Interviewer: The target is an acyl carrier protein from Burkholderiales: MNASPSQTASLQADTVSDWLVDYLARKLSIDPKKIDTEATFAEYGVDSMIAIVMSGDLSSWAACDLNPTALYEYPSISALSQHICELKGQGALAAGSMA

The starting binder is an antibody Fv: VH: QVQLVQSGAEVKKPGASVKVSCKGSGYYFRRYSIHWVRQAPGQRLEWIGEIYPYDGETRYNQKFKGRVTLTVDISASTAYMELSSLRSEDTAVYYCARNRLYGNRLDIWGQGTLVTVSS VL: DVVMTQSPLSLPVTPGEPASISCRSSQSLLDSEGYNYLNWYLQKPGQSPQLLIYGASNRASGVPDRFSGSGSGTDFTLKISRVEAEDVGVYYCMQSFETPYTFGQGTKVEIK

Structure prediction before any mutation:
């Protein structure tokens, strides 16, 4: 049901976490209930190819510019979700200021 | 800082119900199941059941079937355990605990809630 | 229900001495991927239980390396290489292989 957020919209960390859980569950063919959002992507066998593809898909969905190395800098769903939330909060704040 | 904070002690009469709350903070509440465990005086720990907040799925120890109800309020990051038709043997400390999904391990526990059932 | 049996139930120790606690399950806790659904908890006096060991042998965060777990299938052991005063309390094994999850009787570790 949840559509991709607009370029200027803020994004809650919980929404990003849910997207990442569902994404990783599909990529790895595992039950999303088995995904620990505090575990590292490396613990799930996410290699550099998967990380690059995943960061690109996340950037497109969240409508933000994400560093291709983000999954190494923020190596868990919880850490990465918080980072995306902060990026979108800065963008949303800047847009509000221009209005 | 991940923590679970439970509601205060309760004194009840036989036949009454009790509802204990467990508020989680410092983590993504709806993606980790909450387990309920009790300990009667001088006895071992006893598992009551679990609830997964994201979809509300529950599993219960059959011993308590029909008397226990587990619920969540996601917006308040709070889980609840209601135990009905209380008996004196239900006197115990009731704990909530977060399940770290790998290995079904309970890594963070609430402080416990003493429920006393006296005739 | 899976029955969990601990021994000994009471374990008086002198500080600095090793301690060993046995836990036996009525059925195997080993899954098809080689994981043992056996956890150990310590309940210090007046406190909530705290996780020590998961998966039979993995130390939880912040648990000193004097604690170690071993075993597989139905037979498990918790060892404390040198008991310290802060280690007193009741130790419980727990199976998380199938519901209802069940605990051992507890082993009370106490000084002297």
């Amino acid at each position: 049901m949840n559509a991709s957020p607009s370029q200027t919209a803020s994004l809650q960390a919980d929404t990003v976490s849910d997207w990442l859980v569902d994404y990783l569950a599909r990529k790895l063919s595992i039950d999303p209930k088995k995904i620990d959002t505090e575990a590292t992507f490396a613990e799930y066998g996410v290699d550099s190819m998967i990380a690059i593809v995943m960061s690109g898909d996340l950037s497109s969905w969240a409508a933000c510019d994400l560093n291709p190395t983000a999954l190494y800098e923020y190596p868990s769903i919880s850490a990465l979700s918080q980072h995306i939330c902060e990026l979108k909060g800065q963008g949303a704040l800047a847009a509000g200021s221009m209005a | 800082q991940v923590q679970l904070v439970q509601s205060g002690a309760e004194v009840k009469k036989p036949g009454a119900s009790v509802k204990v709350s467990c508020k989680g903070s410092g983590y993504y509440f709806r993606r980790y199941s909450i387990h309920w465990v009790r300990q009667a005086p001088g006895q071992r720990l006893e598992w009551i059941g679990e609830i997964y907040p994201y979809d509300g799925e529950t599993r219960y120890n059959q011993k308590f079937k029909g008397r226990v109800t587990l619920t969540v309020d996601i917006s308040a990051s709070t889980a609840y355990m209601e135990l009905s038709s209380l008996r004196s043997e239900d006197t115990a400390v009731y704990y909530c605990a977060r399940n770290r999904l790998y290995g079904n391990r309970l890594d963070i526990w609430g402080q416990g809630t003493l429920v006393t059932v006296s005739s | 229900d899976v029955v969990m049996t601990q021994s000994p139930l009471s374990l008086p120790v002198t500080p600095g001495e090793p301690a060993s606690i046995s836990c036996r399950s009525s059925q195997s806790l080993l899954d098809s991927e080689g994981y043992n659904y056996l956890n150990w908890y310590l309940q210090k006096p007046g406190q909530s239980p705290q996780l020590l060991i998961y998966g039979a042998s993995n130390r939880a965060s912040g648990v000193p390396d004097r604690f170690s777990g071993s075993g597989s299938g139905t037979d498990f052991t918790l060892k404390i290489s040198r008991v310290e005063a802060e280690d007193v309390g009741v130790y419980y094994c727990m199976q998380s292989f199938e519901t209802p999850y069940t605990f051992g009787q507890g082993t009370k570790v106490e000084i002297k």

Where do they meet?

Designer: Every structure and binding effect here is computed; none is measured. H: and L: mark the heavy and light chains, numbered sequentially along each, and target residues have no prefix. The heavy-chain loops cover a largely polar site: acidic D14 and D18 on a helix, basic K33 and K34, and a loop carrying D36, T37 and E38. Each design modifies the best so far, the parent.

Interviewer: H:Y54, in CDR-H2, only grazes D18. Is H:Y54V an improvement over the parent?

Designer: No, it's a predicted step backward. The binder has no reliable placement, and so faint an original contact doesn't explain why.

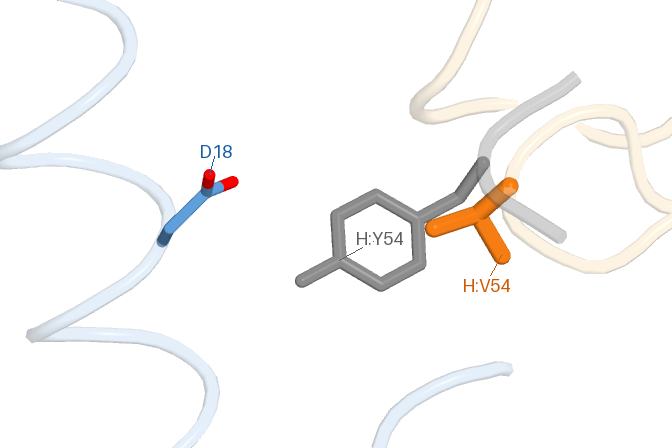
H:Y54V beside D18, with the old side chain gray, the new one orange and the target blue. Here and below, any dashes link polar atoms that lie close in one sampled model; the text counts only contacts that most of the models share.

Interviewer: H:Y28, in CDR-H1, lies against D14, S17 and D18, hydrogen-bonding to D18 and the D14 backbone. H:R100, in CDR-H3, forms salt bridges with D36 and E38. Is it correct that H:Y28S with H:R100H outperforms the parent?

Designer: Incorrect; it is predicted to underperform, with uncertain geometry. Serine offers less surface and histidine is mostly uncharged, so either could be responsible.

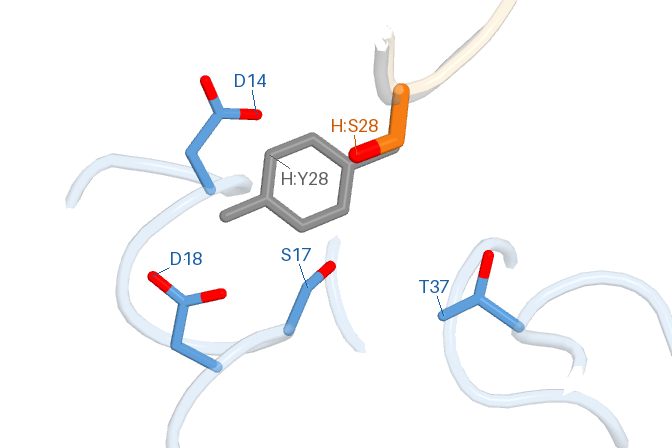
H:Y28S overlaid on the parent's pose, with D14, S17, D18 and T37.

Interviewer: H:Y52, in CDR-H2, rests against K33. Does H:Y52W leave binding better or worse?

Designer: Worse, by prediction. The new contacts are unresolved, but the larger ring may fit poorly beside the lysine.

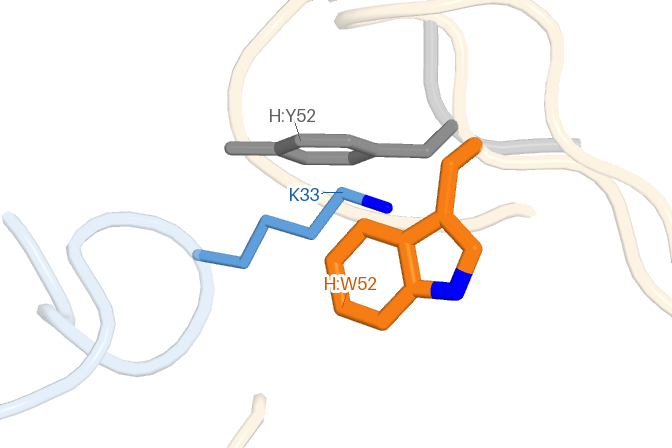
H:Y52W beside K33.

Interviewer: H:Y28H replaces the tyrosine on the helix, and H:R98K alters a CDR-H3 salt-bridge partner of E38. Tighter or looser together?

Designer: Looser in the model, with no dependable arrangement. Histidine may cover less helix, or lysine, though still positive, may lack arginine's reach.

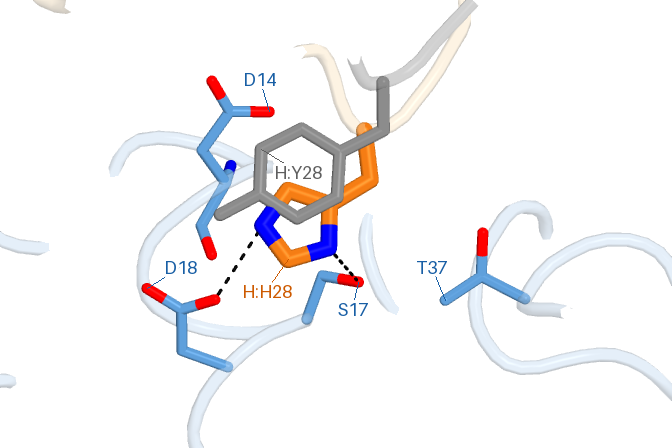
H:Y28H with D14, S17, D18 and T37.

Interviewer: H:Y28N and H:Y54R replace both tyrosines near D18. Is that an improvement?

Designer: No, a computed step backward, and the pose is unclear. Arginine could in principle pair with D18, but any such benefit seems insufficient to offset losing the rings.

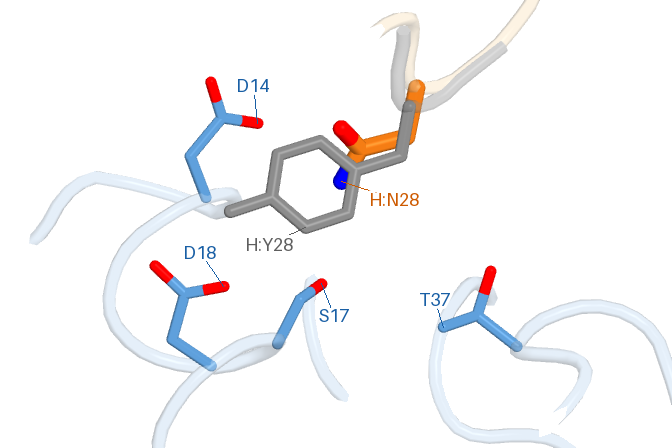
H:Y28N overlaid on the parent's pose, with D14, S17, D18 and T37.

Interviewer: H:R31, in CDR-H1, pairs with D18 and touches V21. Is it fair to say H:R31Y outperforms the parent?

Designer: No, it is expected to underperform. Its contacts are uncertain, but tyrosine cannot keep the salt bridge, a likely cost.

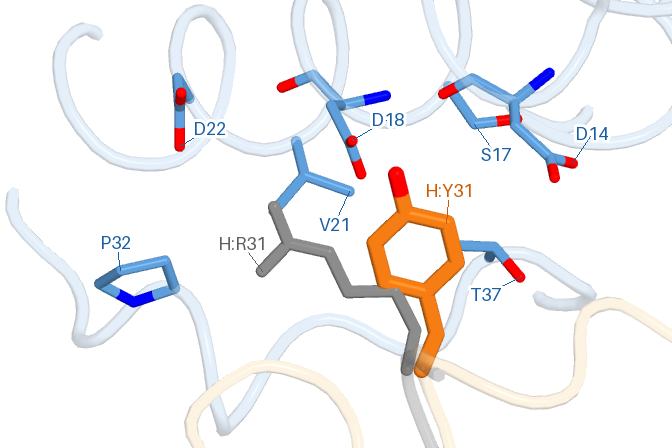
H:R31Y overlaid on the parent's pose, with nearby residues including D18, V21 and T37.

Interviewer: H:Y32, in CDR-H1, hydrogen-bonds to D36, T37 and the backbone of T37 and E38. Is binding better or worse with H:Y32I plus H:Y52W at the K33 contact?

Designer: Worse, as modelled, with no settled pose. Isoleucine's side chain cannot make those bonds, but H:Y52W already hurts alone, so the share of H:Y32I is unknown.

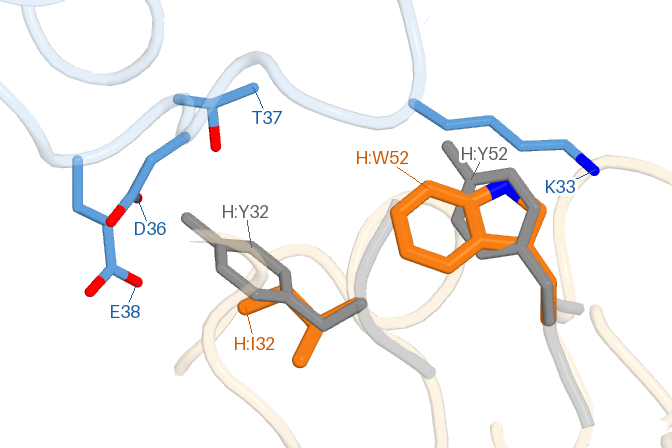
H:Y32I and H:Y52W overlaid on the parent's pose, with K33, D36, T37 and E38.

Interviewer: H:Y52D swaps the ring against K33 for an acid. Tighter or looser?

Designer: Predicted looser, without a trustworthy placement. H:D55 and H:E57 already pair with K33 in the parent, so a ring along the lysine may be worth more than another charge.

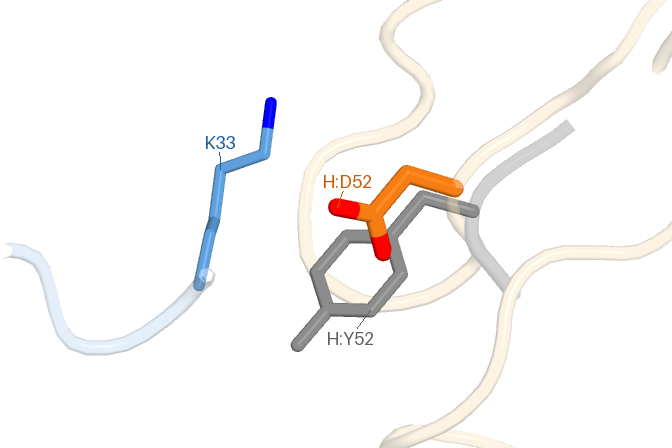
H:Y52D beside K33.

Interviewer: Does H:Y52D, at that same K33 contact, improve on the parent when joined by H:Y28R, facing D14 and D18?

Designer: No, it's a predicted step backward, and the interface is poorly defined. Both charges look complementary to their neighbours, but apparently that doesn't make up for the rings.

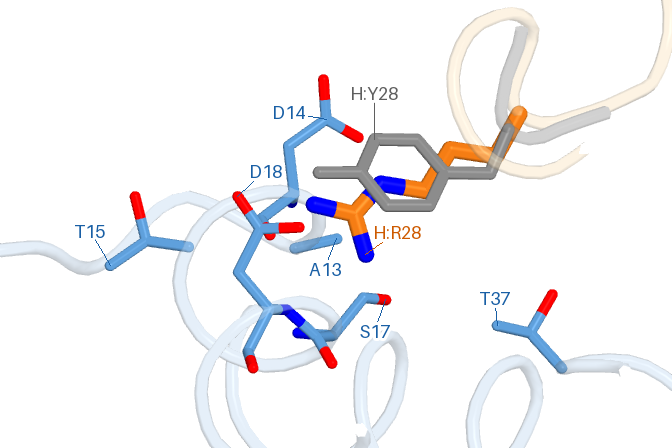
H:Y28R overlaid on the parent's pose, with nearby residues including D14, S17 and D18.

Interviewer: H:L101, in CDR-H3, leans on K34. Is it correct that H:L101Q outperforms the parent?

Designer: Correct, by a large predicted margin, and it becomes the parent. Glutamine still touches K34, meets D36 and hydrogen-bonds to the backbone of K33 and I35, while its own backbone bonds to D36. Neighbouring H:Y102 gains a backbone hydrogen bond to D36 and contact with D36 and A39, although H:R30 loses its salt bridge to D18. The amide probably anchors the loop through backbone groups that leucine cannot satisfy.

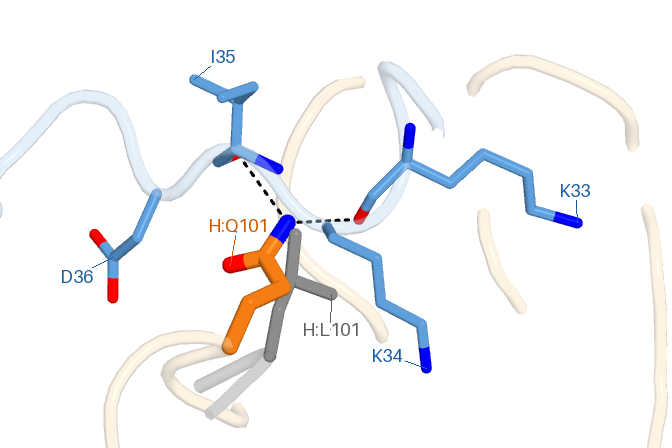
H:L101Q with K33, K34, I35 and D36.

Interviewer: On this new parent, H:R31Q replaces the arginine touching D18 and V21. Better or worse?

Designer: Worse, by prediction. Glutamine touches V21 and T37 and bonds to the backbone of P32 and I35. H:R30 regains D18, and H:Y54 meets P32 and K33. However, the H:R31 salt bridge goes, and H:Q101 loses its hydrogen bonds to I35 and D36. Those losses seem to outweigh the gains.

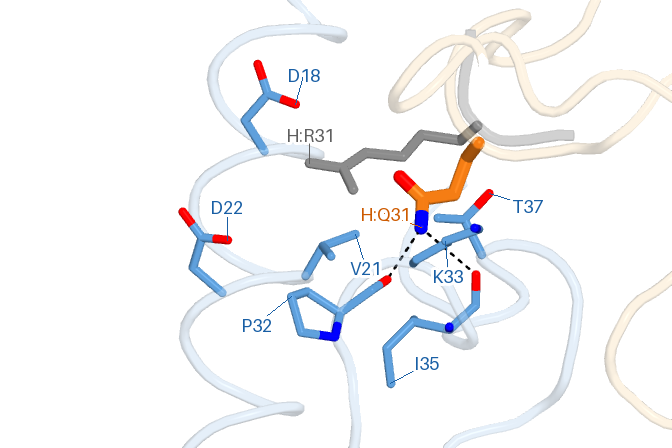
H:R31Q with nearby residues including D18, V21, P32, I35 and T37.

Interviewer: H:Y32 bonds to the D36–E38 stretch, while H:Y102 bonds to D36 and also touches A39, E43 and Y44. Tighter or looser after H:Y32F with H:Y102W?

Designer: Far looser in the model. Phenylalanine keeps only contact with E38, and tryptophan merely brushes K34, D36 and Y44. H:Y54 settles against D18, but H:Q101 again loses its bonds to I35 and D36. The missing hydroxyl, the bulkier ring or both may unseat the binder from this loop.

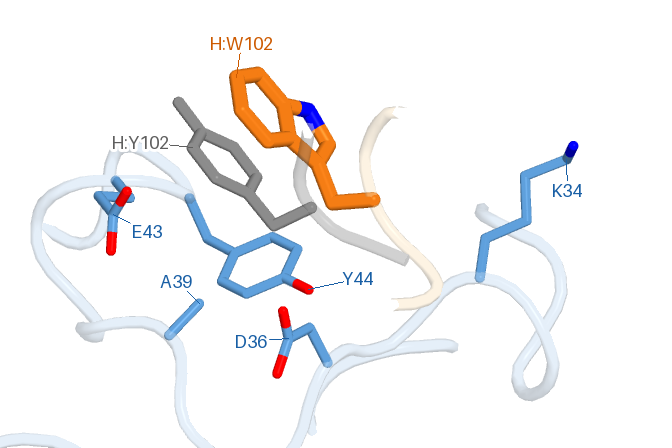
H:Y102W with K34, D36, A39, E43 and Y44.

Interviewer: H:Y28K replaces the ring on D14, S17 and D18, and H:Q101H replaces the glutamine holding K33 through D36. Is the pair an improvement?

Designer: No, a large predicted step backward, with no reliable pose. Histidine may not reproduce glutamine's hydrogen-bond geometry, though the lysine could also contribute.

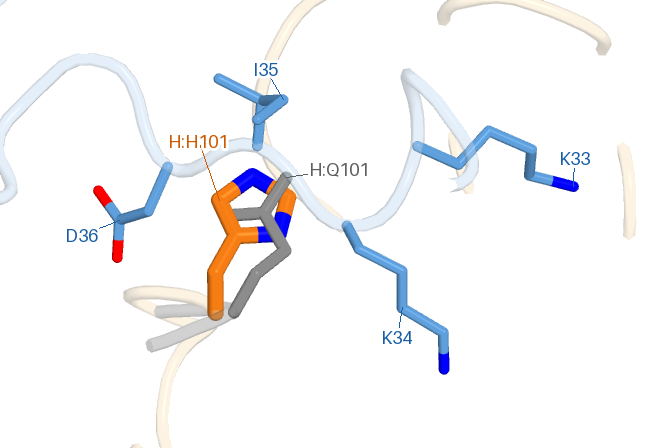
H:Q101H overlaid on the parent's pose, with K33, K34, I35 and D36.

Interviewer: H:Y52 rests on K33, and H:N99, in CDR-H3, has no lasting target contact. Is it correct that H:Y52F with H:N99K outperforms the parent?

Designer: Correct; it is predicted to bind better, and both changes carry forward. Phenylalanine keeps the K33 contact, and the new lysine has no consistent target partner either, so contacts don't explain the gain. Extra positive charge might suit this acidic site, but neither change can be credited alone.

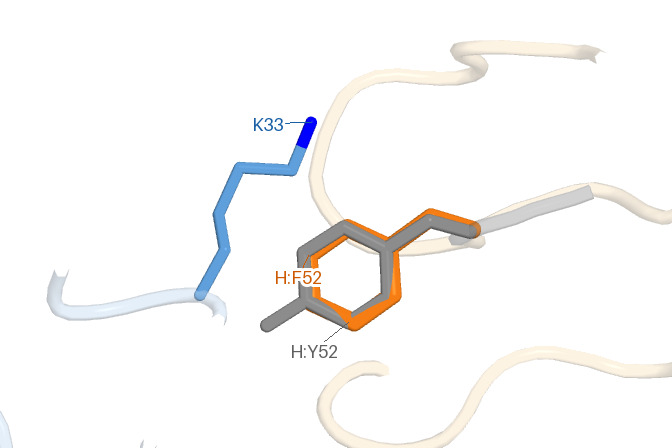
H:Y52F beside K33.

Interviewer: H:Y32 still bonds to D36, T37 and E38. Does H:Y32F alone leave binding better or worse?

Designer: Worse, as computed. The ring stays against E38, but the hydrogen bonds and D36 contact disappear. Since only the hydroxyl is removed, it probably secures this part of the interface.

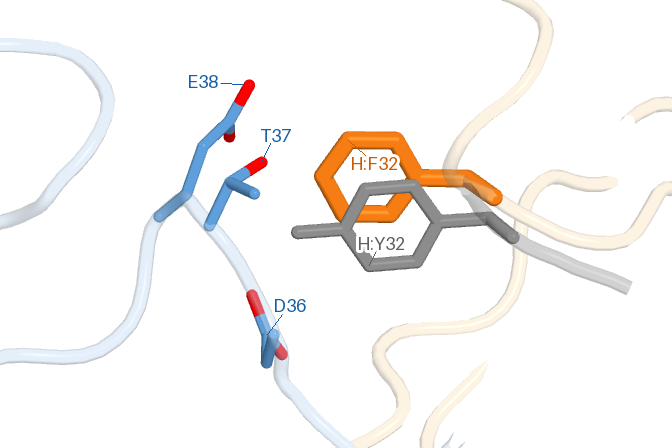
H:Y32F with D36, T37 and E38.

Interviewer: Which design is best overall?

Designer: The one carrying H:Y52F, H:N99K and H:L101Q, with a confidently modelled interface and far better predicted binding than the start: VH: QVQLVQSGAEVKKPGASVKVSCKGSGYYFRRYSIHWVRQAPGQRLEWIGEIFPYDGETRYNQKFKGRVTLTVDISASTAYMELSSLRSEDTAVYYCARKRQYGNRLDIWGQGTLVTVSS VL: DVVMTQSPLSLPVTPGEPASISCRSSQSLLDSEGYNYLNWYLQKPGQSPQLLIYGASNRASGVPDRFSGSGSGTDFTLKISRVEAEDVGVYYCMQSFETPYTFGQGTKVEIK

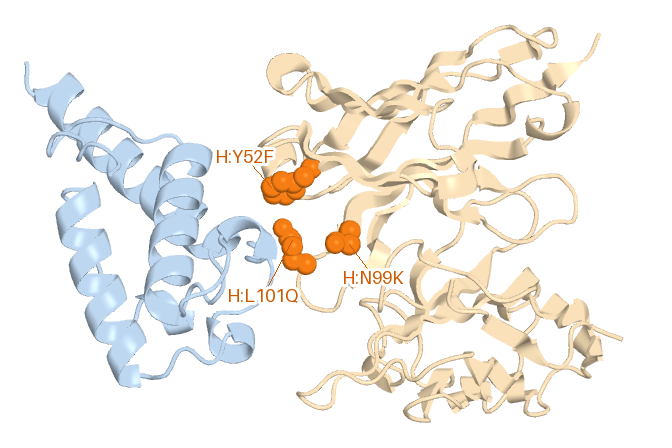
The final complex, with the target pale blue, the binder pale orange and side chains that differ from the start as orange spheres.

Interviewer: What does this target want from a binder?

Designer: The predictions favor well-placed hydrogen bonds along K33 through E38, especially to the backbone. That means an amide at H:Q101 and a hydroxyl-bearing ring at H:Y32, with H:Y102 alongside. They also favor H:R31 opposite D18, and a phenylalanine-sized ring at H:F52 against K33, with H:K99 accompanying it in the best design.

That design keeps H:Y28 on the helix, H:R98 and H:R100 at the acidic loop, and H:D55 and H:E57 at K33. Support for these is less direct, since the tyrosine and arginines change only in paired designs and the acids never change.

The predictions argue against tryptophan or aspartate in place of the ring beside K33, valine in place of H:Y54, and trading aromatic contacts for seemingly complementary charges. They also disfavor new contacts that come at the expense of H:Q101's hold on I35 and D36.